# A nanobody against a Bacteroidota response regulator

A methionine lies on a helix of the target, a response regulator transcription factor from Bacteroidota, with isoleucines and a valine around it and acidic residues farther out. The nanobody is modelled against this patch. Every structure and binding outcome described here comes from computational prediction, not from measurement.

Target sequence: MTKKLLICDDDINIIEMLEIVLDDTPIEIITETDSKKVFDLIKERTPNLVLLDLWMPVVSGDQVLRQIRESEQIGDLPVLIMSAAQDGKEVAMRSGADGYIAKPFDIDELIAKVEELIGMN

Starting nanobody: EVQVVESGGGLVQPGGSLRLSCAASGFSSDWYMLFVGWYRQAPGNQHERVAIIYRSGSTNYPDSVKGRFTISRDNAKNTGYLQMNSLKSEDTAVYYCATAWTSSSSEYLLYWGQGTQVTVSS

Computed backbone of the complex, before any changes:
Amino acid sequence: MTKKLLICDDDINIIEMLEIVLDDTPIEIITETDSKKVFDLIKERTPNLVLLDLWMPVVSGDQVLRQIRESEQIGDLPVLIMSAAQDGKEVAMRSGADGYIAKPFDIDELIAKVEELIGMN
Amino acid sequence: EVQVVESGGGLVQPGGSLRLSCAASGFSSDWYMLFVGWYRQAPGNQHERVAIIYRSGSTNYPDSVKGRFTISRDNAKNTGYLQMNSLKSEDTAVYYCATAWTSSSSEYLLYWGQGTQVTVSS
Repeated sequence: MTKKLLICDDDINIIEMLEIVLDDTPIEIITETDSKKVFDLIKERTPNLVLLDLWMPVVSGDQVLRQIRESEQIGDLPVLIMSAAQDGKEVAMRSGADGYIAKPFDIDELIAKVEELIGMN
Repeated sequence: EVQVVESGGGLVQPGGSLRLSCAASGFSSDWYMLFVGWYRQAPGNQHERVAIIYRSGSTNYPDSVKGRFTISRDNAKNTGYLQMNSLKSEDTAVYYCATAWTSSSSEYLLYWGQGTQVTVSS
């Protein structure tokens, strides 16, 4: 069964870059620029991993992550946080993230983390 | 003004070689080129990535061009190159480069060139 990655980042450049980078993998990519829609998309599309930018308008990535963790149905969904913030790793881990990638990101590290967390060997 | 310009396309016979260049200009010194990718599009087809090279030097190619195409980059010149050897008629397409950039303040930009025609014909 094809693995699905949901990417949420309000920066369209990041979205397009990630689509280009992940074209090396068989992973199906679902993209969203509006953090408010992520929870409903998870229920609709049932992704195997969510990659969240931390700093987004209106609803931040850590707020989305907390919503996921508080849900009985999807609370165990793997979440990878991506952030430029100096304390981004600390915030991600305190909020229950399964992994963290710093911006600017190392491409090989990103691909490896995604493949690990999405359950590809 | 930021510009990304492809060059090096043309008409070549089967078995021939071409070297494409993708030159970026207008970036200040606090910007870094994360990757250069080459895509191609033949009439009536969707675009296909044929090569990518990352800042680390890591590369990836689809099977259709592996062993025939070699991508490289010159970071001092902000330029990517695609060496295309053993060209076949099925390589006929418009070739586009994509360049991805980040700054010391973690901004991101992606630029596409306007394309260069490669025609492989007897």

Numbering is sequential along each chain and follows no antibody scheme. At the start, binder Phe35, Ala100 and Leu110 gather around that methionine, Met17, while binder Tyr108 reaches from it to the target loop at Lys103 to Phe105. In the framework, Arg49 forms a salt bridge with target Asp24, and Trp112 hydrogen-bonds to target Glu16. Each variant is built on the best design so far, the current lead, and compared with it.

## L110R

L110R, in CDR3, greatly reduces predicted binding. The leucine rests against target Glu16, Met17 and Ile20, and its backbone hydrogen-bonds to Asn13. With arginine, the nanobody has no reliable placement. Although Glu16 offers an opposite charge, a guanidinium group probably suits the nonpolar neighbours badly.

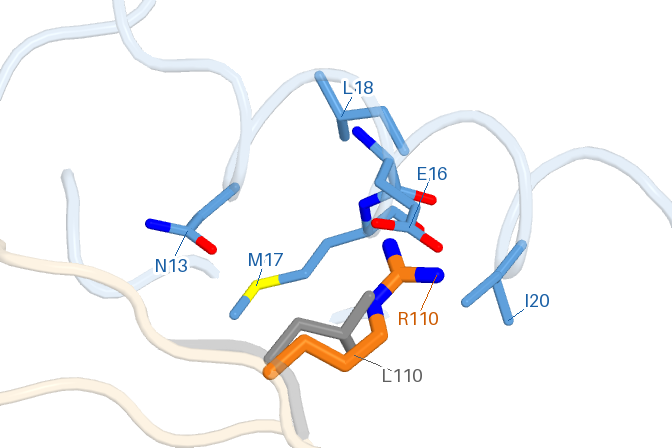
L110R laid onto the earlier pose, with the old side chain gray, the new one orange, and target Asn13, Glu16, Met17 and Ile20 blue. In every panel, a dashed line is a polar contact in that particular model; the description keeps to bonds found in a majority of the models.

## Y54L and L110H

The variant with Y54L and L110H is predicted to bind far worse. Tyr54, in CDR2, hydrogen-bonds to target Asp24 and leans on Ile107. Leucine cannot make that bond, and histidine at binder position 110 brings a polar ring to a largely hydrophobic spot. No dependable complex emerges, and either mutation could be responsible.

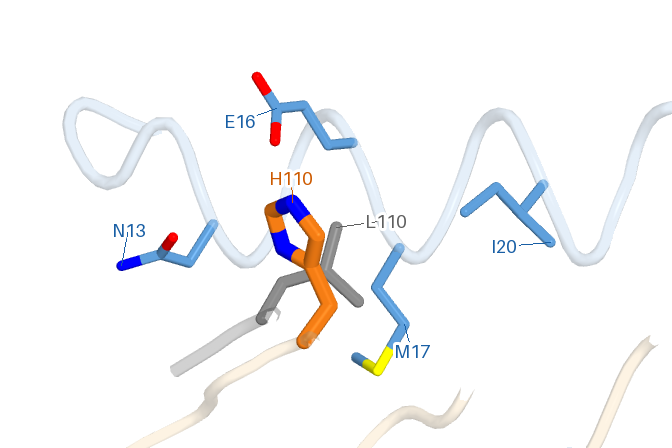
L110H beside target Asn13, Glu16, Met17 and Ile20.

## I52R

I52R, in CDR2, gives a much poorer predicted binder. The isoleucine only grazes target Ile20 and Asp24, yet replacing it leaves the docking uncertain. A light contact need not mean spare room, and a long, charged side chain may simply not fit here.

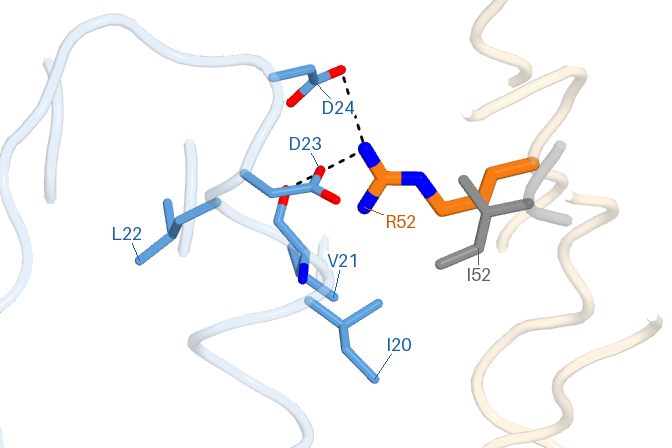
I52R facing the target stretch from Ile20 to Asp24.

## F35V and Y54R

Predicted binding is sharply reduced by F35V with Y54R. Phe35, in CDR1, covers target Met17, Ile20 and Val21, a span that valine is probably too short to match. The binder also trades its Tyr54 ring for a charge. Without a trustworthy model of the complex, the two effects cannot be separated.

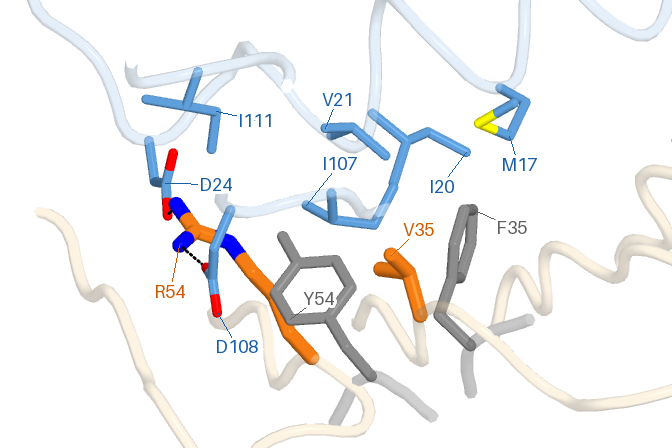
F35V and Y54R with target Met17, Ile20, Val21, Asp24 and Ile107.

## S58G and N60G

S58G and N60G, both in CDR2, leave predicted binding essentially unchanged. Binder Ser58 gives up a faint contact with target Asp108, and position 60 goes from resting on target Asp24 to just brushing it. Neither original side chain seems to contribute much. The starting design remains the current lead.

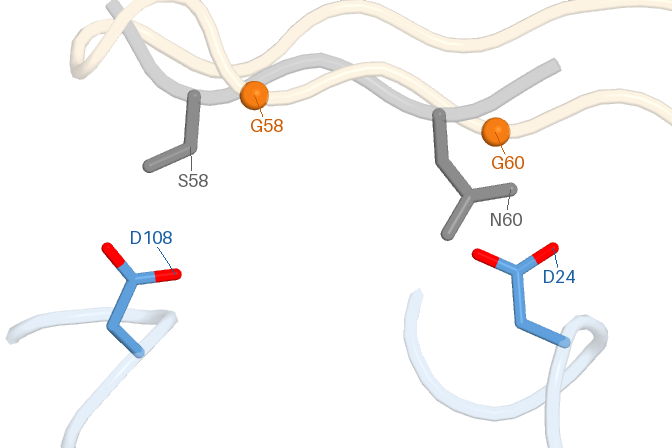
S58G and N60G near target Asp108 and Asp24.

## N60R and T102V

With N60R and T102V, predicted binding is improved. Binder Arg60 forms a salt bridge with target Asp24, where asparagine merely made contact, and binder Trp112 now also meets target Ile20. In CDR3, Val102 skims target Pro104 just as threonine did. The charge pair is the likelier cause, though it is not tested alone. Both mutations are carried forward.

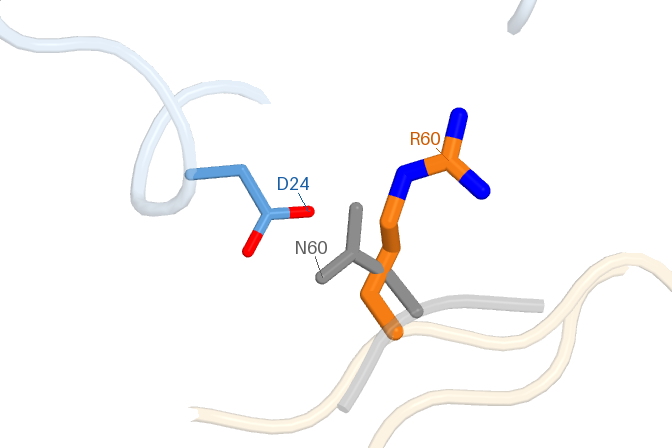
N60R next to target Asp24.

## V102F and L110Q

V102F with L110Q is predicted to bind far worse than the new lead. No convincing arrangement of the two proteins remains. Glutamine puts a polar amide where binder Leu110 lies against target Glu16 and Ile20, and phenylalanine adds bulk near target Pro104. Either could hurt, but the result fits a preference for a nonpolar residue at binder position 110.

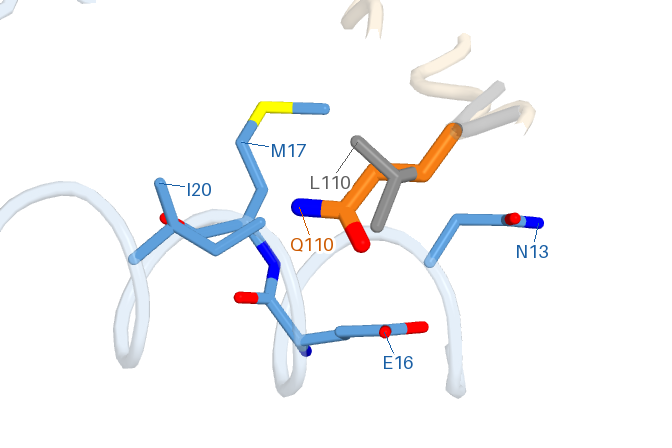
L110Q laid onto the earlier pose, with target Asn13, Glu16, Met17 and Ile20.

## Y108F

Y108F, in CDR3, reduces predicted binding. The ring still contacts target Ile14, Met17, Pro104 and Phe105, but without the hydroxyl, the hydrogen bond to the Phe105 backbone disappears. The residue also loses target Lys103 and its own backbone bond to target Asn13, while binder Trp112 leaves target Ile20. The hydroxyl plausibly holds the ring in register between helix and loop.

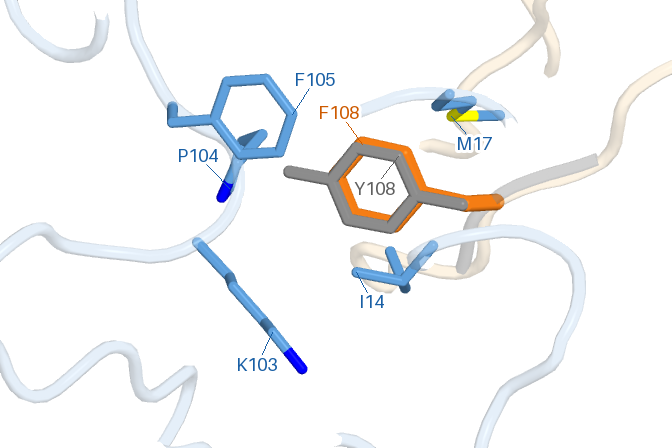
Y108F among target Ile14, Met17, Lys103, Pro104 and Phe105.

## F35V and L109F

Pairing F35V with L109F makes a far poorer predicted binder. The binder again loses its ring over target Met17, Ile20 and Val21, while Leu109 in CDR3, only marginally in contact with target Asn13 and Met17, becomes bulkier. The modelled complex is too uncertain to show which matters more.

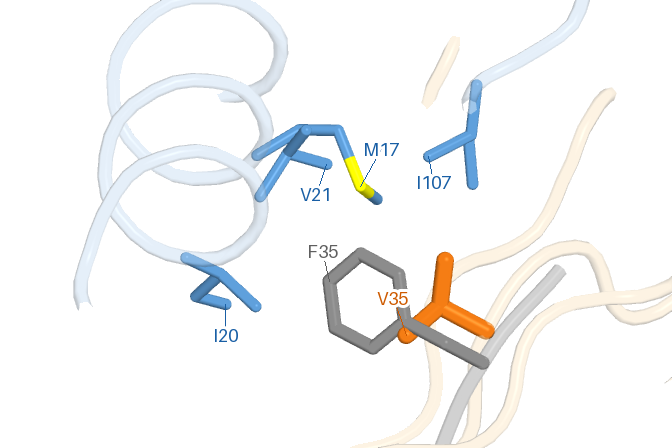
F35V opposite target Met17, Ile20, Val21 and Ile107.

## Y54F

Predicted binding is about the same with Y54F. In the current lead, binder Tyr54 sits on target Ile107 without its earlier bond to Asp24, so the hydroxyl appears dispensable. Phenylalanine keeps Ile107 and adds target Val21, although binder Leu110 loses its bond to target Asn13 and Trp112 its contact with target Ile20. The mutation is not kept.

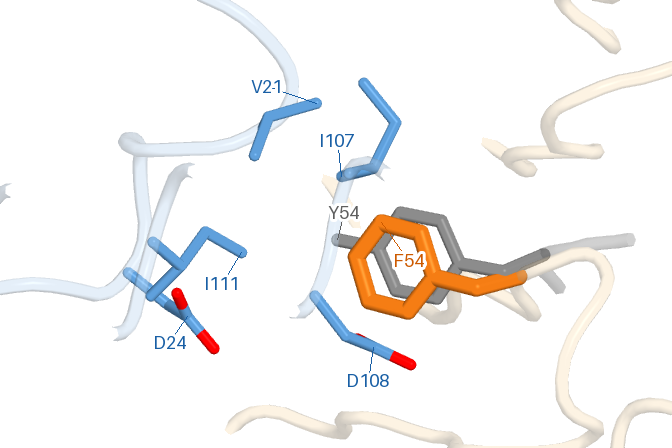
Y54F with target Val21, Asp24, Ile107, Asp108 and Ile111.

## S58T and S106A

The variant carrying S58T and S106A is predicted to bind better. Binder Thr58 hydrogen-bonds to target Asp108, where serine had no stable contact, perhaps because branching orients the hydroxyl. In CDR3, Ala106 settles against target Lys103, which serine hardly reached.

Binder Leu34 also gains target Phe105, and Tyr54 extends to target Asp108 and Ile111, though Leu110 loses its bond to target Asn13. The credit cannot be divided, and both mutations join the current lead.

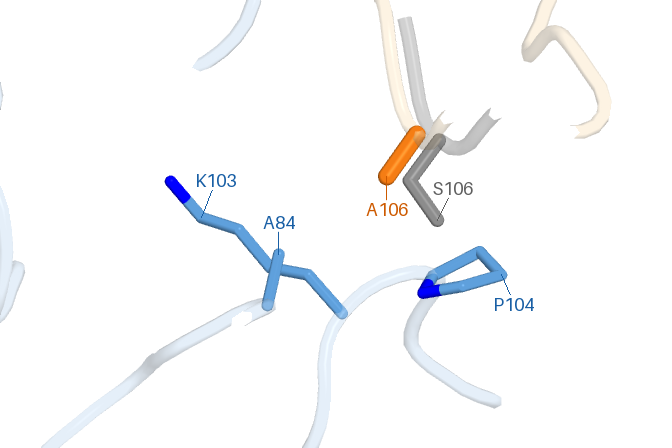
S106A beside target Ala84, Lys103 and Pro104.

## F35V and T58R

F35V together with T58R reduces predicted binding. Binder Phe35 touches target Met17, Ile20, Val21 and Ile107, whereas valine retains only Ile107. Binder Arg58 exchanges the hydrogen bond to target Asp108 for a salt bridge, and several nearby contacts shift. Uncovering the hydrophobic patch is a likely cost, though the arginine may contribute too.

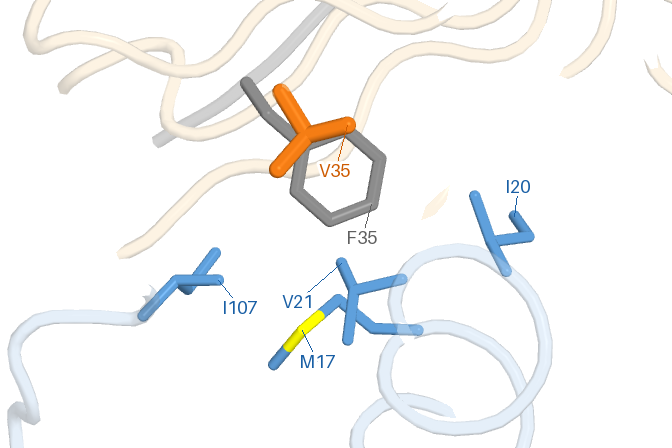
F35V with target Met17, Ile20, Val21 and Ile107.

## Y54W and Y108V

Y54W and Y108V yield a much poorer predicted binder. The nanobody can no longer be placed with confidence. Valine has neither the reach of binder Tyr108 nor its hydroxyl for the target Phe105 backbone, and tryptophan may crowd target Ile107, Asp108 and Ile111. Since Y108F alone is costly, Y108V probably explains at least part of the loss.

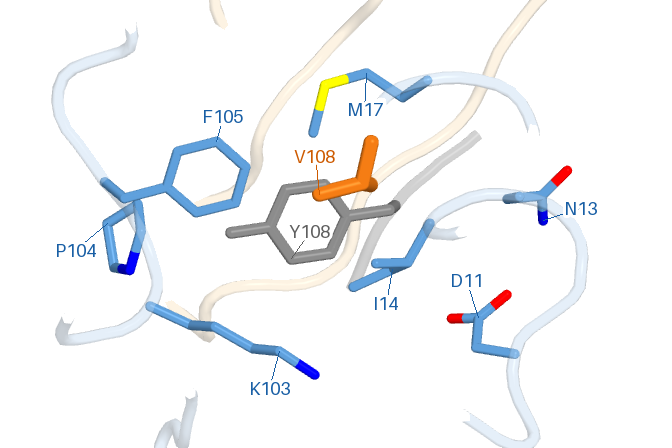
Y108V amid target Asn13, Ile14, Met17, Lys103, Pro104 and Phe105.

## R60K

R60K improves predicted binding and is carried forward. Lysine preserves the salt bridge to target Asp24 without arginine's additional packing there, and binder Leu110 regains its backbone bond to target Asn13. The slimmer cation may let the nanobody seat more comfortably, but the local contacts do not explain the gain.

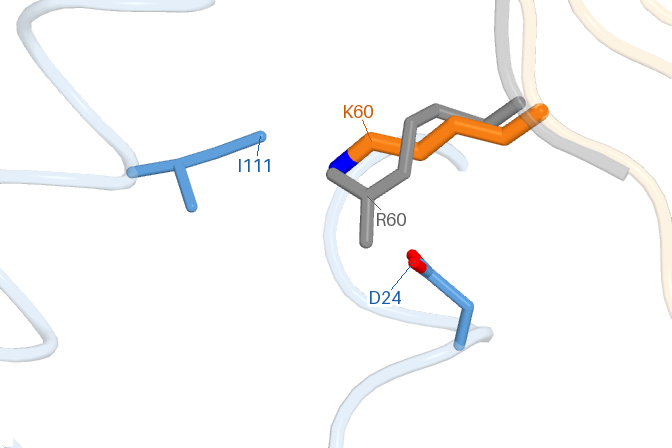
R60K near target Asp24 and Ile111.

## R55D and K60N

With R55D and K60N, the nanobody is predicted to bind worse. Position 55, in CDR2, has no lasting target contact with either residue. Binder Asn60 and Tyr54 hydrogen-bond to target Asp24, but the lysine salt bridge is gone, and binder Phe35, Arg49 and Ile52 each lose some packing. Neutral bonds may substitute poorly for the charge pair, and the added negative charge may also disfavor this acidic surface.

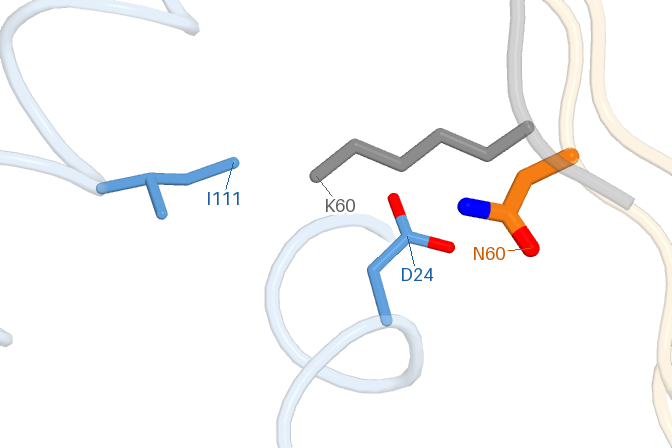
K60N near target Asp24 and Ile111.

## T58R

T58R on its own gives a poorer predicted binder. A salt bridge replaces threonine's hydrogen bond to target Asp108, but binder Tyr54 loses target Asp108 and Ile111, and binder Ile52 loses target Val21. The long side chain seems to cost more in neighbouring packing than its charge recovers, so threonine stays.

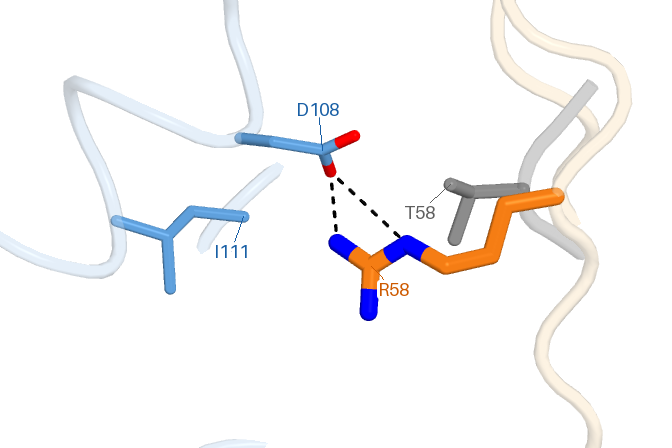
T58R beside target Asp108 and Ile111.

## The resulting design

The best design is the R60K variant, which differs from the start by S58T, N60K, T102V and S106A. It is predicted to bind far better than the starting nanobody, with a confidently modelled interface.

Final sequence: EVQVVESGGGLVQPGGSLRLSCAASGFSSDWYMLFVGWYRQAPGNQHERVAIIYRSGTTKYPDSVKGRFTISRDNAKNTGYLQMNSLKSEDTAVYYCATAWVSSSAEYLLYWGQGTQVTVSS

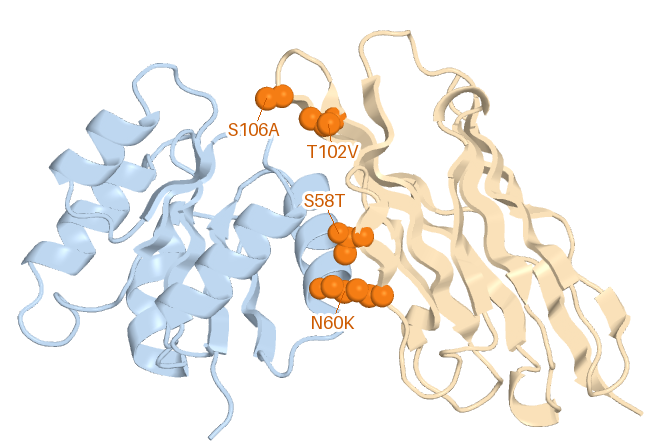
The final complex, with the target pale blue, the binder pale orange and the side chains that differ from the start as orange spheres.

## What this target wants from a binder

The predictions favor hydrophobic cover over target Met17, Ile20 and Val21, supplied by binder Phe35 and Leu110. They also favor tyrosine at binder position 108, with its ring between helix and loop and its hydroxyl on the target Phe105 backbone. At binder position 54, tyrosine and phenylalanine serve about equally.

Around the acidic rim, the favored design pairs binder Arg49 and Lys60 with target Asp24, binder Ser56 and Thr58 with target Asp108, and binder Trp112 with target Glu16. Of these, Arg49, Ser56 and Trp112 are never varied. Small Ala106 fits against target Lys103, although its benefit is seen only alongside Thr58.

The predictions disfavor arginine at binder positions 52, 58 and 110, and removal of the Tyr108 hydroxyl. Paired mutations also argue against shrinking Phe35 or putting other polar residues at 110. A positive charge appears to help where it reaches a carboxylate without disturbing the packing around it.